# Shaping a nanobody against a tetratricopeptide repeat protein

The target is a tetratricopeptide repeat protein from Kamptonema, possibly a single domain of it. Its site is a helical surface where aromatic side chains lie among charged ones.

Target sequence: MKEEIEADYIKAERAYMQGEYAQAVAIIDLLAEKFPDCPSVHLFRGYIYGYGLEEYEIATQEYELVLTLAPHDQELVNNALRGTVYNETLLKVRQNQTRR

Starting nanobody: QVQLVESGGGLVQAEGSLRLSCLVSGDISIFSDEGWYRQAPGKQREFVARIYFDGGTDYADSVRGRFTISKDNSKKTLYLQMGSLQPEDTAVYYCRLRSLSDYWGQGTQVTVSS

Predicted structure:
Amino acid sequence: MKEEIEADYIKAERAYMQGEYAQAVAIIDLLAEKFPDCPSVHLFRGYIYGYGLEEYEIATQEYELVLTLAPHDQELVNNALRGTVYNETLLKVRQNQTRR
Amino acid sequence: QVQLVESGGGLVQAEGSLRLSCLVSGDISIFSDEGWYRQAPGKQREFVARIYFDGGTDYADSVRGRFTISKDNSKKTLYLQMGSLQPEDTAVYYCRLRSLSDYWGQGTQVTVSS
């Protein structure tokens, strides 16, 4: 189980770093379905959707799940909170542009 | 396969400076932790500095203002610039990358003489 997650996780990371966002999404979505309680999978899914695809609402939902699943894991919590702030900032910028 | 190789340690006089480097090999580039830790003789390993995916940084109180963490993604290298070094900074310094797994370097000795 750990080895299966790790292999697919690495493939998703590689795809993301190469700009292959559709492939990264396909892999990470399956991992999140197979391992819904793995907080690292949800953090990375948040990264792909937020930083990669600019799907800020989906990414924020993933970060909230990280906080629920691993509230005492300082590294995961810090990344999830920082990602949430990033998304909120970009949503405010988008809202200000559309109000005009 | 991820490998971490630290370099830049050595012997330095108090108030001196060193820059540590951590060369990262392998396929992994996204981490929930990317940072530096240290272990002095007879003590537990302690956090020193980390850099986040968005470029933000965090430091242990004992090194804040004296140490600076940075990275160069094109060189796959993590750096720790250490200034105003004191004998209390003497330790083996480790870089760490955490994804799904924990990856640690072998460590580089930093010795600060009075």

Numbering is sequential along each chain. Initially, the binder's CDR1 and CDR2 loops cover target Tyr16, Phe44, Tyr47 and Tyr51, CDR3 reaches target Glu6 and Tyr9, and binder arginines pair with target Glu75.

All structures and binding effects here come from computational prediction, not laboratory tests. Each design makes substitutions in the best binder so far, called the reference.

## Phe53 to Ile, Arg96 to Tyr

Q: Do Phe53 to Ile and Arg96 to Tyr bring about stronger binding than the reference's?

A: No, predicted binding weakens. Ile53 keeps target Tyr47 and Tyr51 but misses Tyr16, and Tyr96 gives up the salt bridge to target Glu75. Either loss could matter.

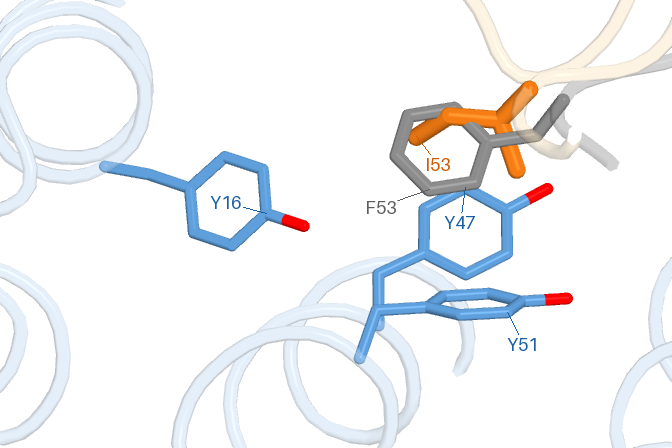
Phe53 to Ile, with the old side chain gray, the new one orange, and target Tyr16, Tyr47 and Tyr51 blue. In every panel, a dashed line is a polar contact in that particular model; the text counts only contacts that most of the models share.

## Asp33 to Tyr, Asp54 to Ala

Q: Is Asp33 to Tyr with Asp54 to Ala an upgrade?

A: No, it's a large predicted downgrade. Asp33 sits against the like-charged target Glu75, while Asp54 pairs with target Arg82. The variant cannot be placed reliably, so no new contacts explain the drop.

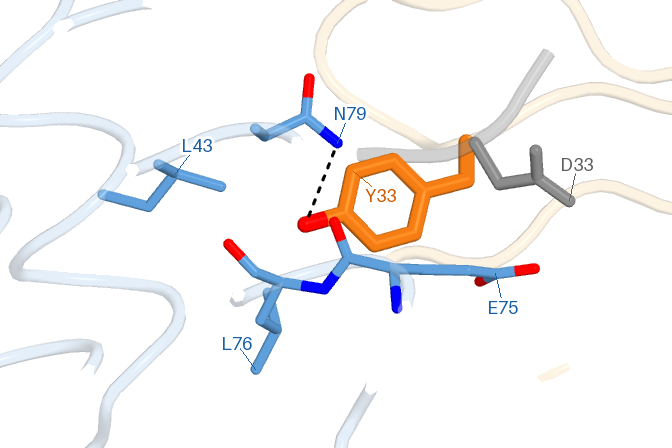
Asp33 to Tyr, with target Leu43, Glu75, Leu76 and Asn79.

## Ser99 to Arg, Ser101 to His

Q: I'm considering ordering Ser99 to Arg with Ser101 to His. Does it bind better or worse?

A: Neither, the prediction is about the same. Unlike serine, Arg99 forms salt bridges with target Glu6 and Glu13. However, His101 loses the hydrogen bond to target Glu6 and CDR1 sheds some packing, perhaps cancelling the gain.

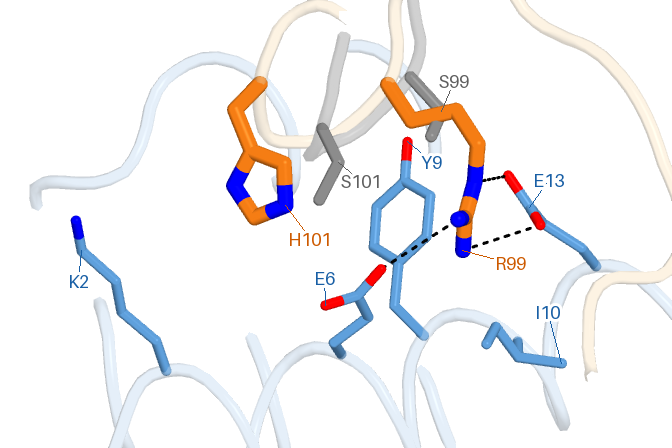
Ser99 to Arg and Ser101 to His, with target Glu6, Tyr9, Ile10 and Glu13.

## Tyr52 to Phe, Gly56 to Ser

Q: Is binding preserved, improved or reduced following Tyr52 to Phe and Gly56 to Ser?

A: Reduced, in the model. Phe52 still rests against target Arg82, and Ser56 adds a hydrogen bond to it. The cost may lie elsewhere, as binder Ile30 loses its packing against target Tyr16, Phe44 and Tyr47.

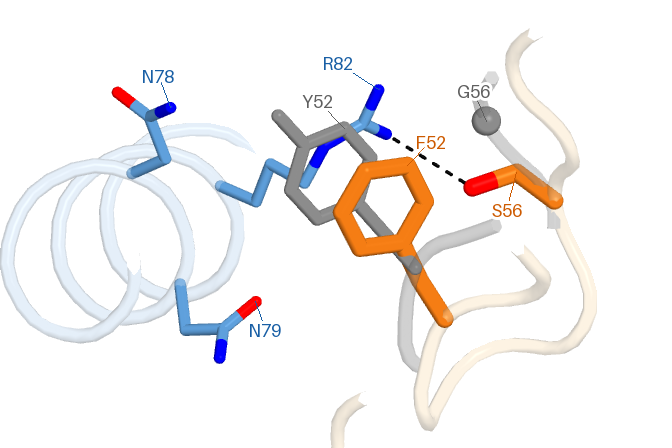
Tyr52 to Phe and Gly56 to Ser, with target Asn78, Asn79 and Arg82.

## Ile30 to Asp, Tyr52 to Asp

Q: Do Ile30 to Asp and Tyr52 to Asp strengthen binding?

A: No, predicted binding weakens sharply, and no dependable arrangement emerges. Ile30 normally nestles among target Tyr16, Met17, Phe44 and Tyr47, while Tyr52 leans on target Arg82. A carboxylate plausibly suits that greasy patch poorly, especially near target Glu13, but neither substitution is tested alone.

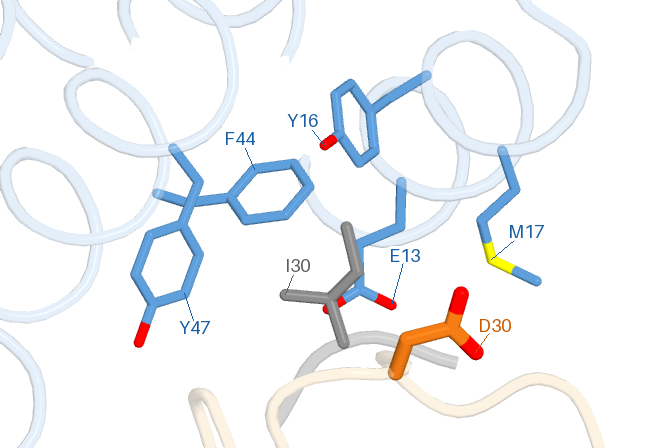
Ile30 to Asp, with target Glu13, Tyr16, Met17, Phe44 and Tyr47.

## Ser99 to Thr, Leu100 to Tyr

Q: Is Ser99 to Thr with Leu100 to Tyr an upgrade?

A: No, it's a computed downgrade. Thr99, like serine, only grazes the target. Tyr100 gains a hydrogen bond to target Glu6 but loses leucine's contact with target Ile5, and binder Ile30 loosens. The lost packing may outweigh the new bond.

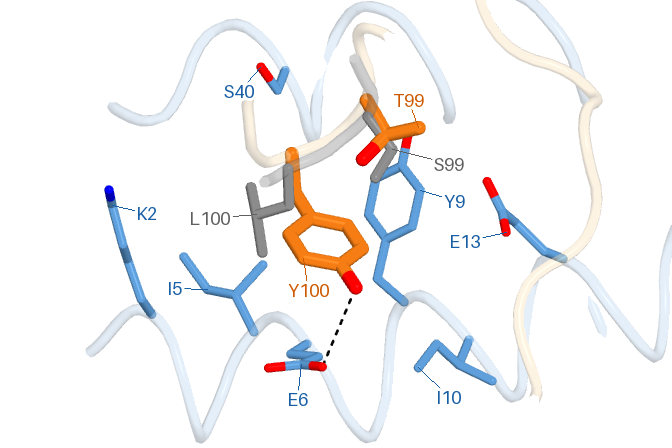
Ser99 to Thr and Leu100 to Tyr, with target Ile5, Glu6, Tyr9 and Ser40.

## Ser32 to Ala

Q: If I order Ser32 to Ala, should I expect better or worse binding?

A: Neither, predicted binding is about the same. The backbone hydrogen bond to target Asn79 disappears, along with some packing by binder Ile30. Lost contacts evidently do not always bring a penalty.

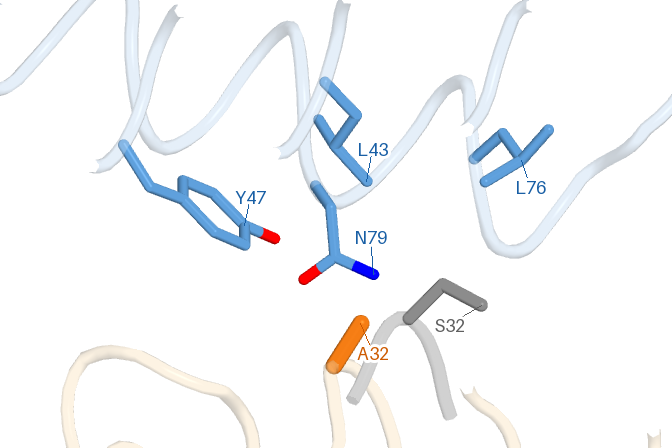
Ser32 to Ala, with target Leu43, Tyr47, Leu76 and Asn79.

## Ile30 to Pro, Ser101 to Leu

Q: Is binding preserved, improved or reduced after Ile30 to Pro and Ser101 to Leu?

A: Improved, by prediction, and this becomes the reference. The binder shifts: Pro30 keeps target Tyr16 and Met17, while binder Phe31 settles against target Tyr16, Phe44 and Tyr47. Leu101 trades a hydrogen bond to target Glu6 for packing along target Glu6, Tyr9 and Ile10. Better nonpolar coverage is a plausible cause, though neither substitution can be credited alone.

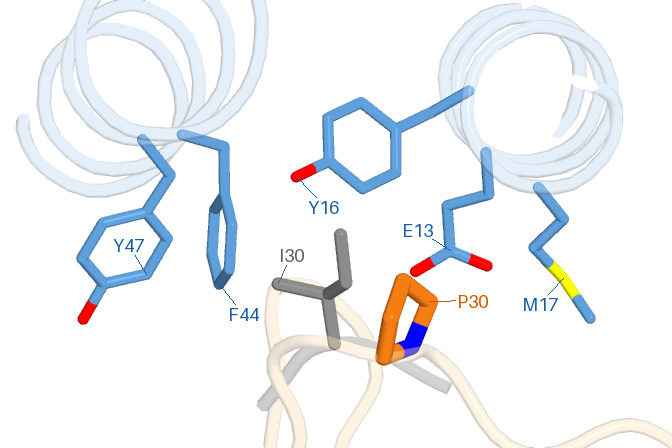
Ile30 to Pro, with target Tyr16, Met17, Phe44 and Tyr47.

## Ser99 to Ile

Q: Does Ser99 to Ile bring about stronger binding?

A: No, modelled binding weakens greatly. In the new reference, Ser99 fits against target Tyr9 and Phe44. Isoleucine keeps only the former, and binder Leu101 leaves target Ile10. Branching close to the backbone may fit poorly here.

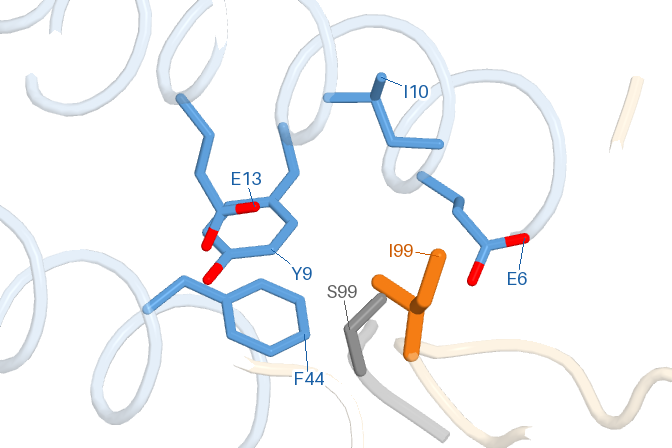
Ser99 to Ile, with target Tyr9, Ile10 and Phe44.

## Ser99 to Tyr

Q: Is Ser99 to Tyr an upgrade over the reference?

A: No, it's a predicted downgrade. Tyrosine keeps target Tyr9 and hydrogen-bonds to target Glu13, but loses target Phe44. Binder Leu101 again parts from target Ile10, suggesting that position 99 affects how neighbouring residues sit.

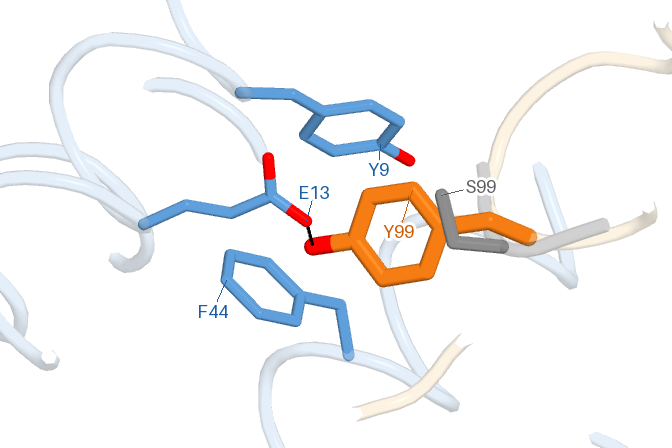
Ser99 to Tyr, with target Tyr9, Glu13 and Phe44.

## Phe53 to Trp, Asp54 to Asn

Q: I'm weighing an order for Phe53 to Trp with Asp54 to Asn. Does it bind better or worse?

A: Worse; predicted binding drops. Trp53 keeps target Tyr47 and Tyr51, adding a hydrogen bond to the former. Neutral Asn54 turns the salt bridge with target Arg82 into a hydrogen bond. Either the larger ring or the missing charge could be responsible.

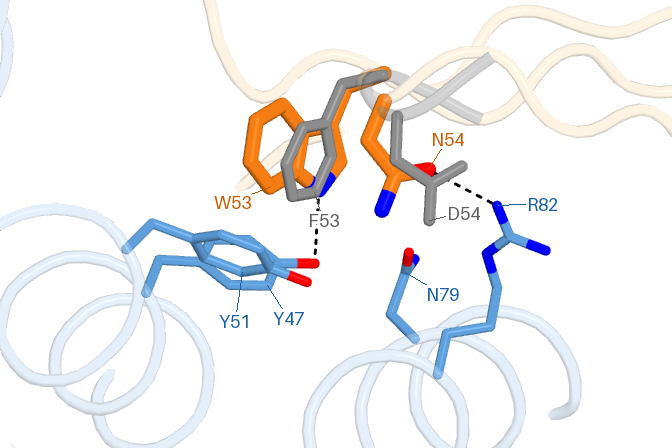
Phe53 to Trp and Asp54 to Asn, with target Tyr47, Tyr51 and Arg82.

## Phe31 to Val, Asp54 to Gly

Q: Do Phe31 to Val and Asp54 to Gly preserve, improve or reduce binding?

A: Predicted binding is preserved, and the reference stays. The binder repositions, with Val31 leaving target Tyr16 and Tyr51 for Tyr9 and Leu43 while keeping Phe44. Gly54 abandons target Arg82. New backbone hydrogen bonds from binder Ser29 to target Tyr9 and Glu13 may compensate.

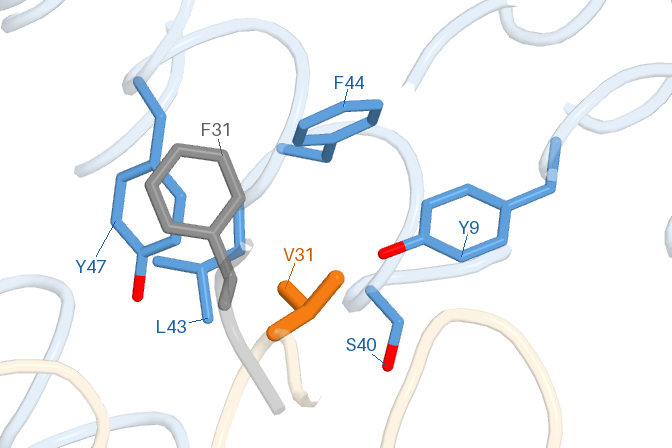
Phe31 to Val, with the old binder laid onto the new pose beside target Tyr9, Leu43, Phe44 and Tyr47.

## Glu34 to Met

Q: Does Glu34 to Met strengthen binding?

A: Yes, stronger binding is predicted, and this becomes the reference. Neither residue touches the target steadily, and binder Tyr52 loses contact with target Asn78 and Asn79, so contacts do not explain the gain. Removing a negative charge might help against this acidic site.

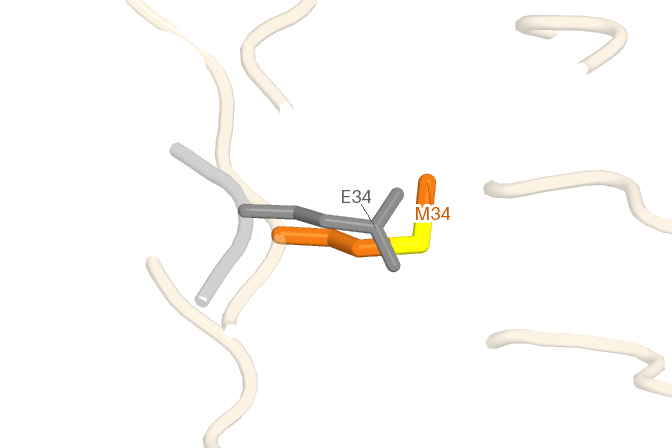
Glu34 to Met, with no target residue near enough to draw.

## Phe31 to Tyr

Q: Is Phe31 to Tyr an upgrade?

A: No, it's a steep predicted downgrade. Phe31 lies among target Tyr16, Phe44, Tyr47, Ile48 and Tyr51. Tyrosine hydrogen-bonds to target Tyr16 but loses target Phe44 and Ile48, suggesting that this hydrophobic pocket accommodates a hydroxyl poorly.

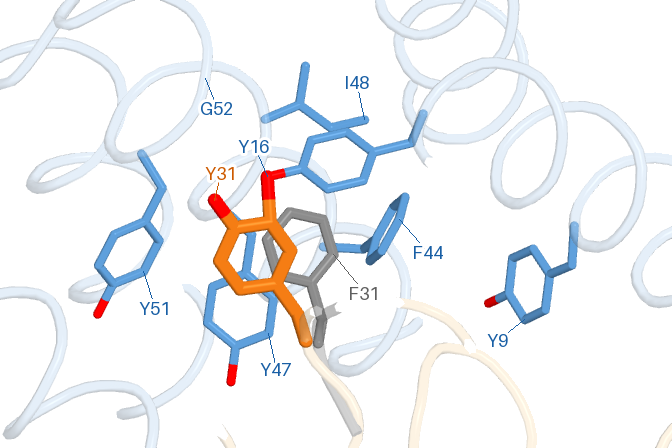
Phe31 to Tyr, with target Tyr16, Phe44, Tyr47, Ile48 and Tyr51.

## Ser29 to Gly, Asp54 to Glu

Q: Before I order Ser29 to Gly with Asp54 to Glu, does it bind better or worse?

A: Much worse, according to the model. Gly29 loses serine's hydrogen bond and packing with target Glu13. Glu54 still pairs with target Arg82, but the binder shifts and its Phe31 leaves target Tyr51. A floppier loop or the longer acid might cause this.

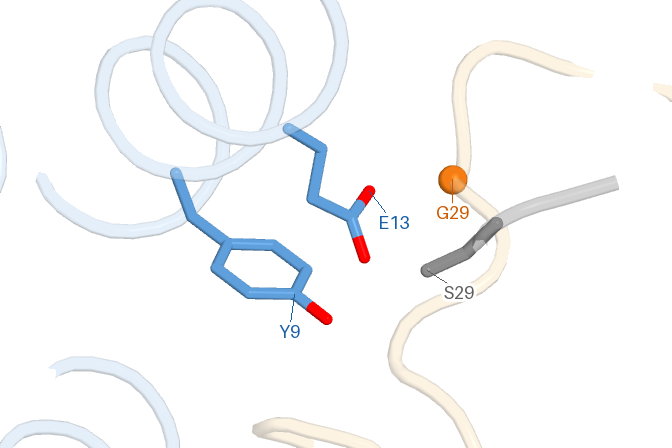
Ser29 to Gly, with target Tyr9 and Glu13.

## Pro30 to Ile, Ser99 to Gly

Q: Is binding preserved, improved or reduced following Pro30 to Ile and Ser99 to Gly?

A: Reduced, by prediction. Ile30 keeps target Met17 but exchanges target Tyr16 for Glu13, while Gly99 scarcely reaches target Phe44. Both substitutions give the backbone more freedom and lessen contact with aromatic rings, so either could contribute.

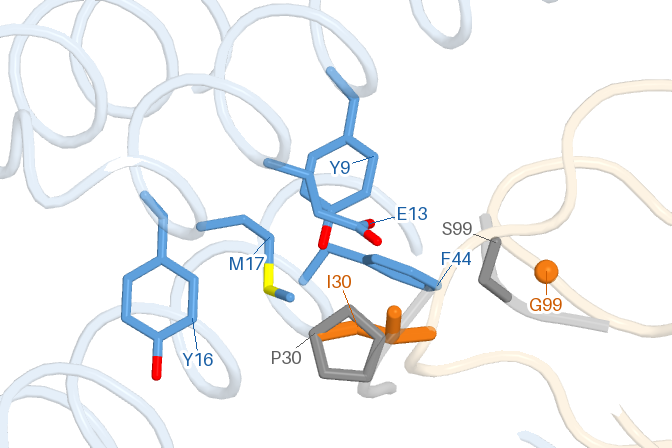
Pro30 to Ile and Ser99 to Gly, with target Glu13, Tyr16, Met17 and Phe44.

## Phe53 to Asn, Arg96 to Phe

Q: Do Phe53 to Asn and Arg96 to Phe produce stronger binding?

A: No, computed binding is far weaker. Asn53 loses the ring packing against target Tyr47 and Tyr51, and Phe96 cannot form a salt bridge with target Glu75. Their separate costs are unknown.

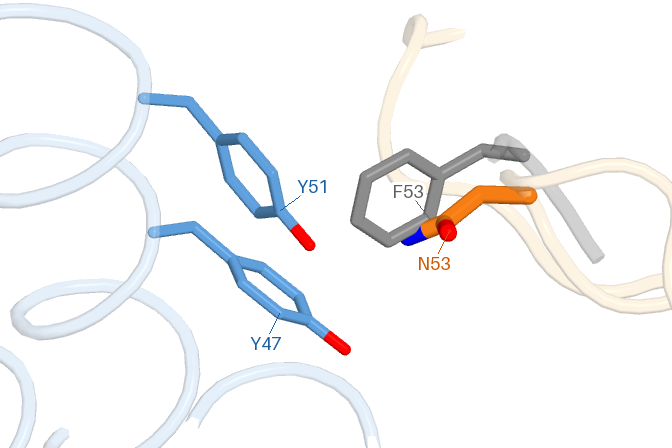
Phe53 to Asn, with target Tyr47 and Tyr51.

## Ile28 to Tyr

Q: Is Ile28 to Tyr an upgrade?

A: No, it's a predicted sideways move and is not kept. Both side chains merely brush target Met17, and tyrosine also skims target Glu13, consistent with a tolerant position at the rim.

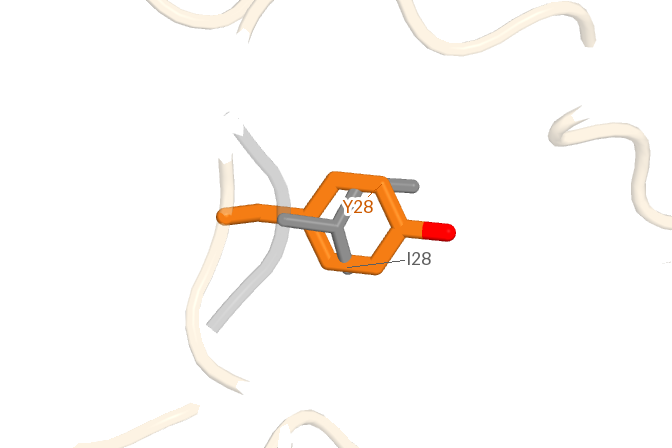
Ile28 to Tyr, with no target residue near enough to draw.

## What this target wants

The best design carries Ile30 to Pro, Glu34 to Met and Ser101 to Leu. It is predicted to bind better than the start, with moderate confidence in its interface.

Final sequence: QVQLVESGGGLVQAEGSLRLSCLVSGDISPFSDMGWYRQAPGKQREFVARIYFDGGTDYADSVRGRFTISKDNSKKTLYLQMGSLQPEDTAVYYCRLRSLLDYWGQGTQVTVSS

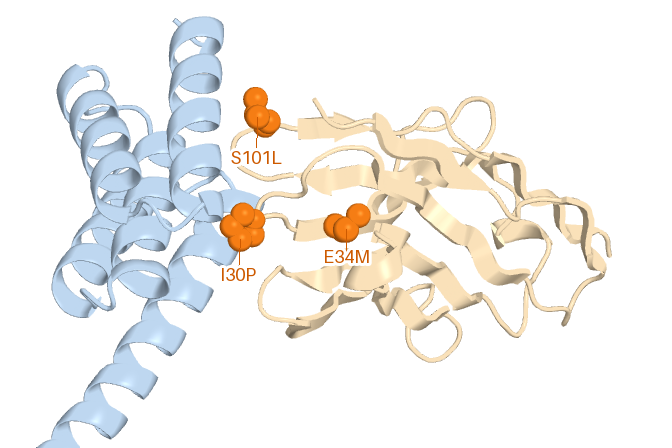
The final complex, with the target pale blue, the binder pale orange and the substituted side chains as orange spheres.

The predictions favor a nonpolar core, with binder Pro30, Phe31 and Phe53 covering the patch around target Tyr16, Phe44, Tyr47 and Tyr51. Binder Leu100 and Leu101 extend that coverage along the target helix from Ile5 to Ile10. Around the core, binder Arg50, Arg96 and Arg98 pair with target Glu75, binder Asp54 with target Arg82, and binder Ser29 hydrogen-bonds to target Glu13. Methionine is favored over glutamate at binder position 34, for uncertain reasons.

In the binder, the predictions disfavor tyrosine at 31 and isoleucine or tyrosine at 99, where serine remains unbeaten. Paired substitutions also caution against aspartates at 30 and 52 and against replacing Phe53, Arg96 or Asp54, although one repositioned design tolerates losing Asp54. Overall, they seldom reward a new hydrogen bond that comes at the expense of hydrophobic packing.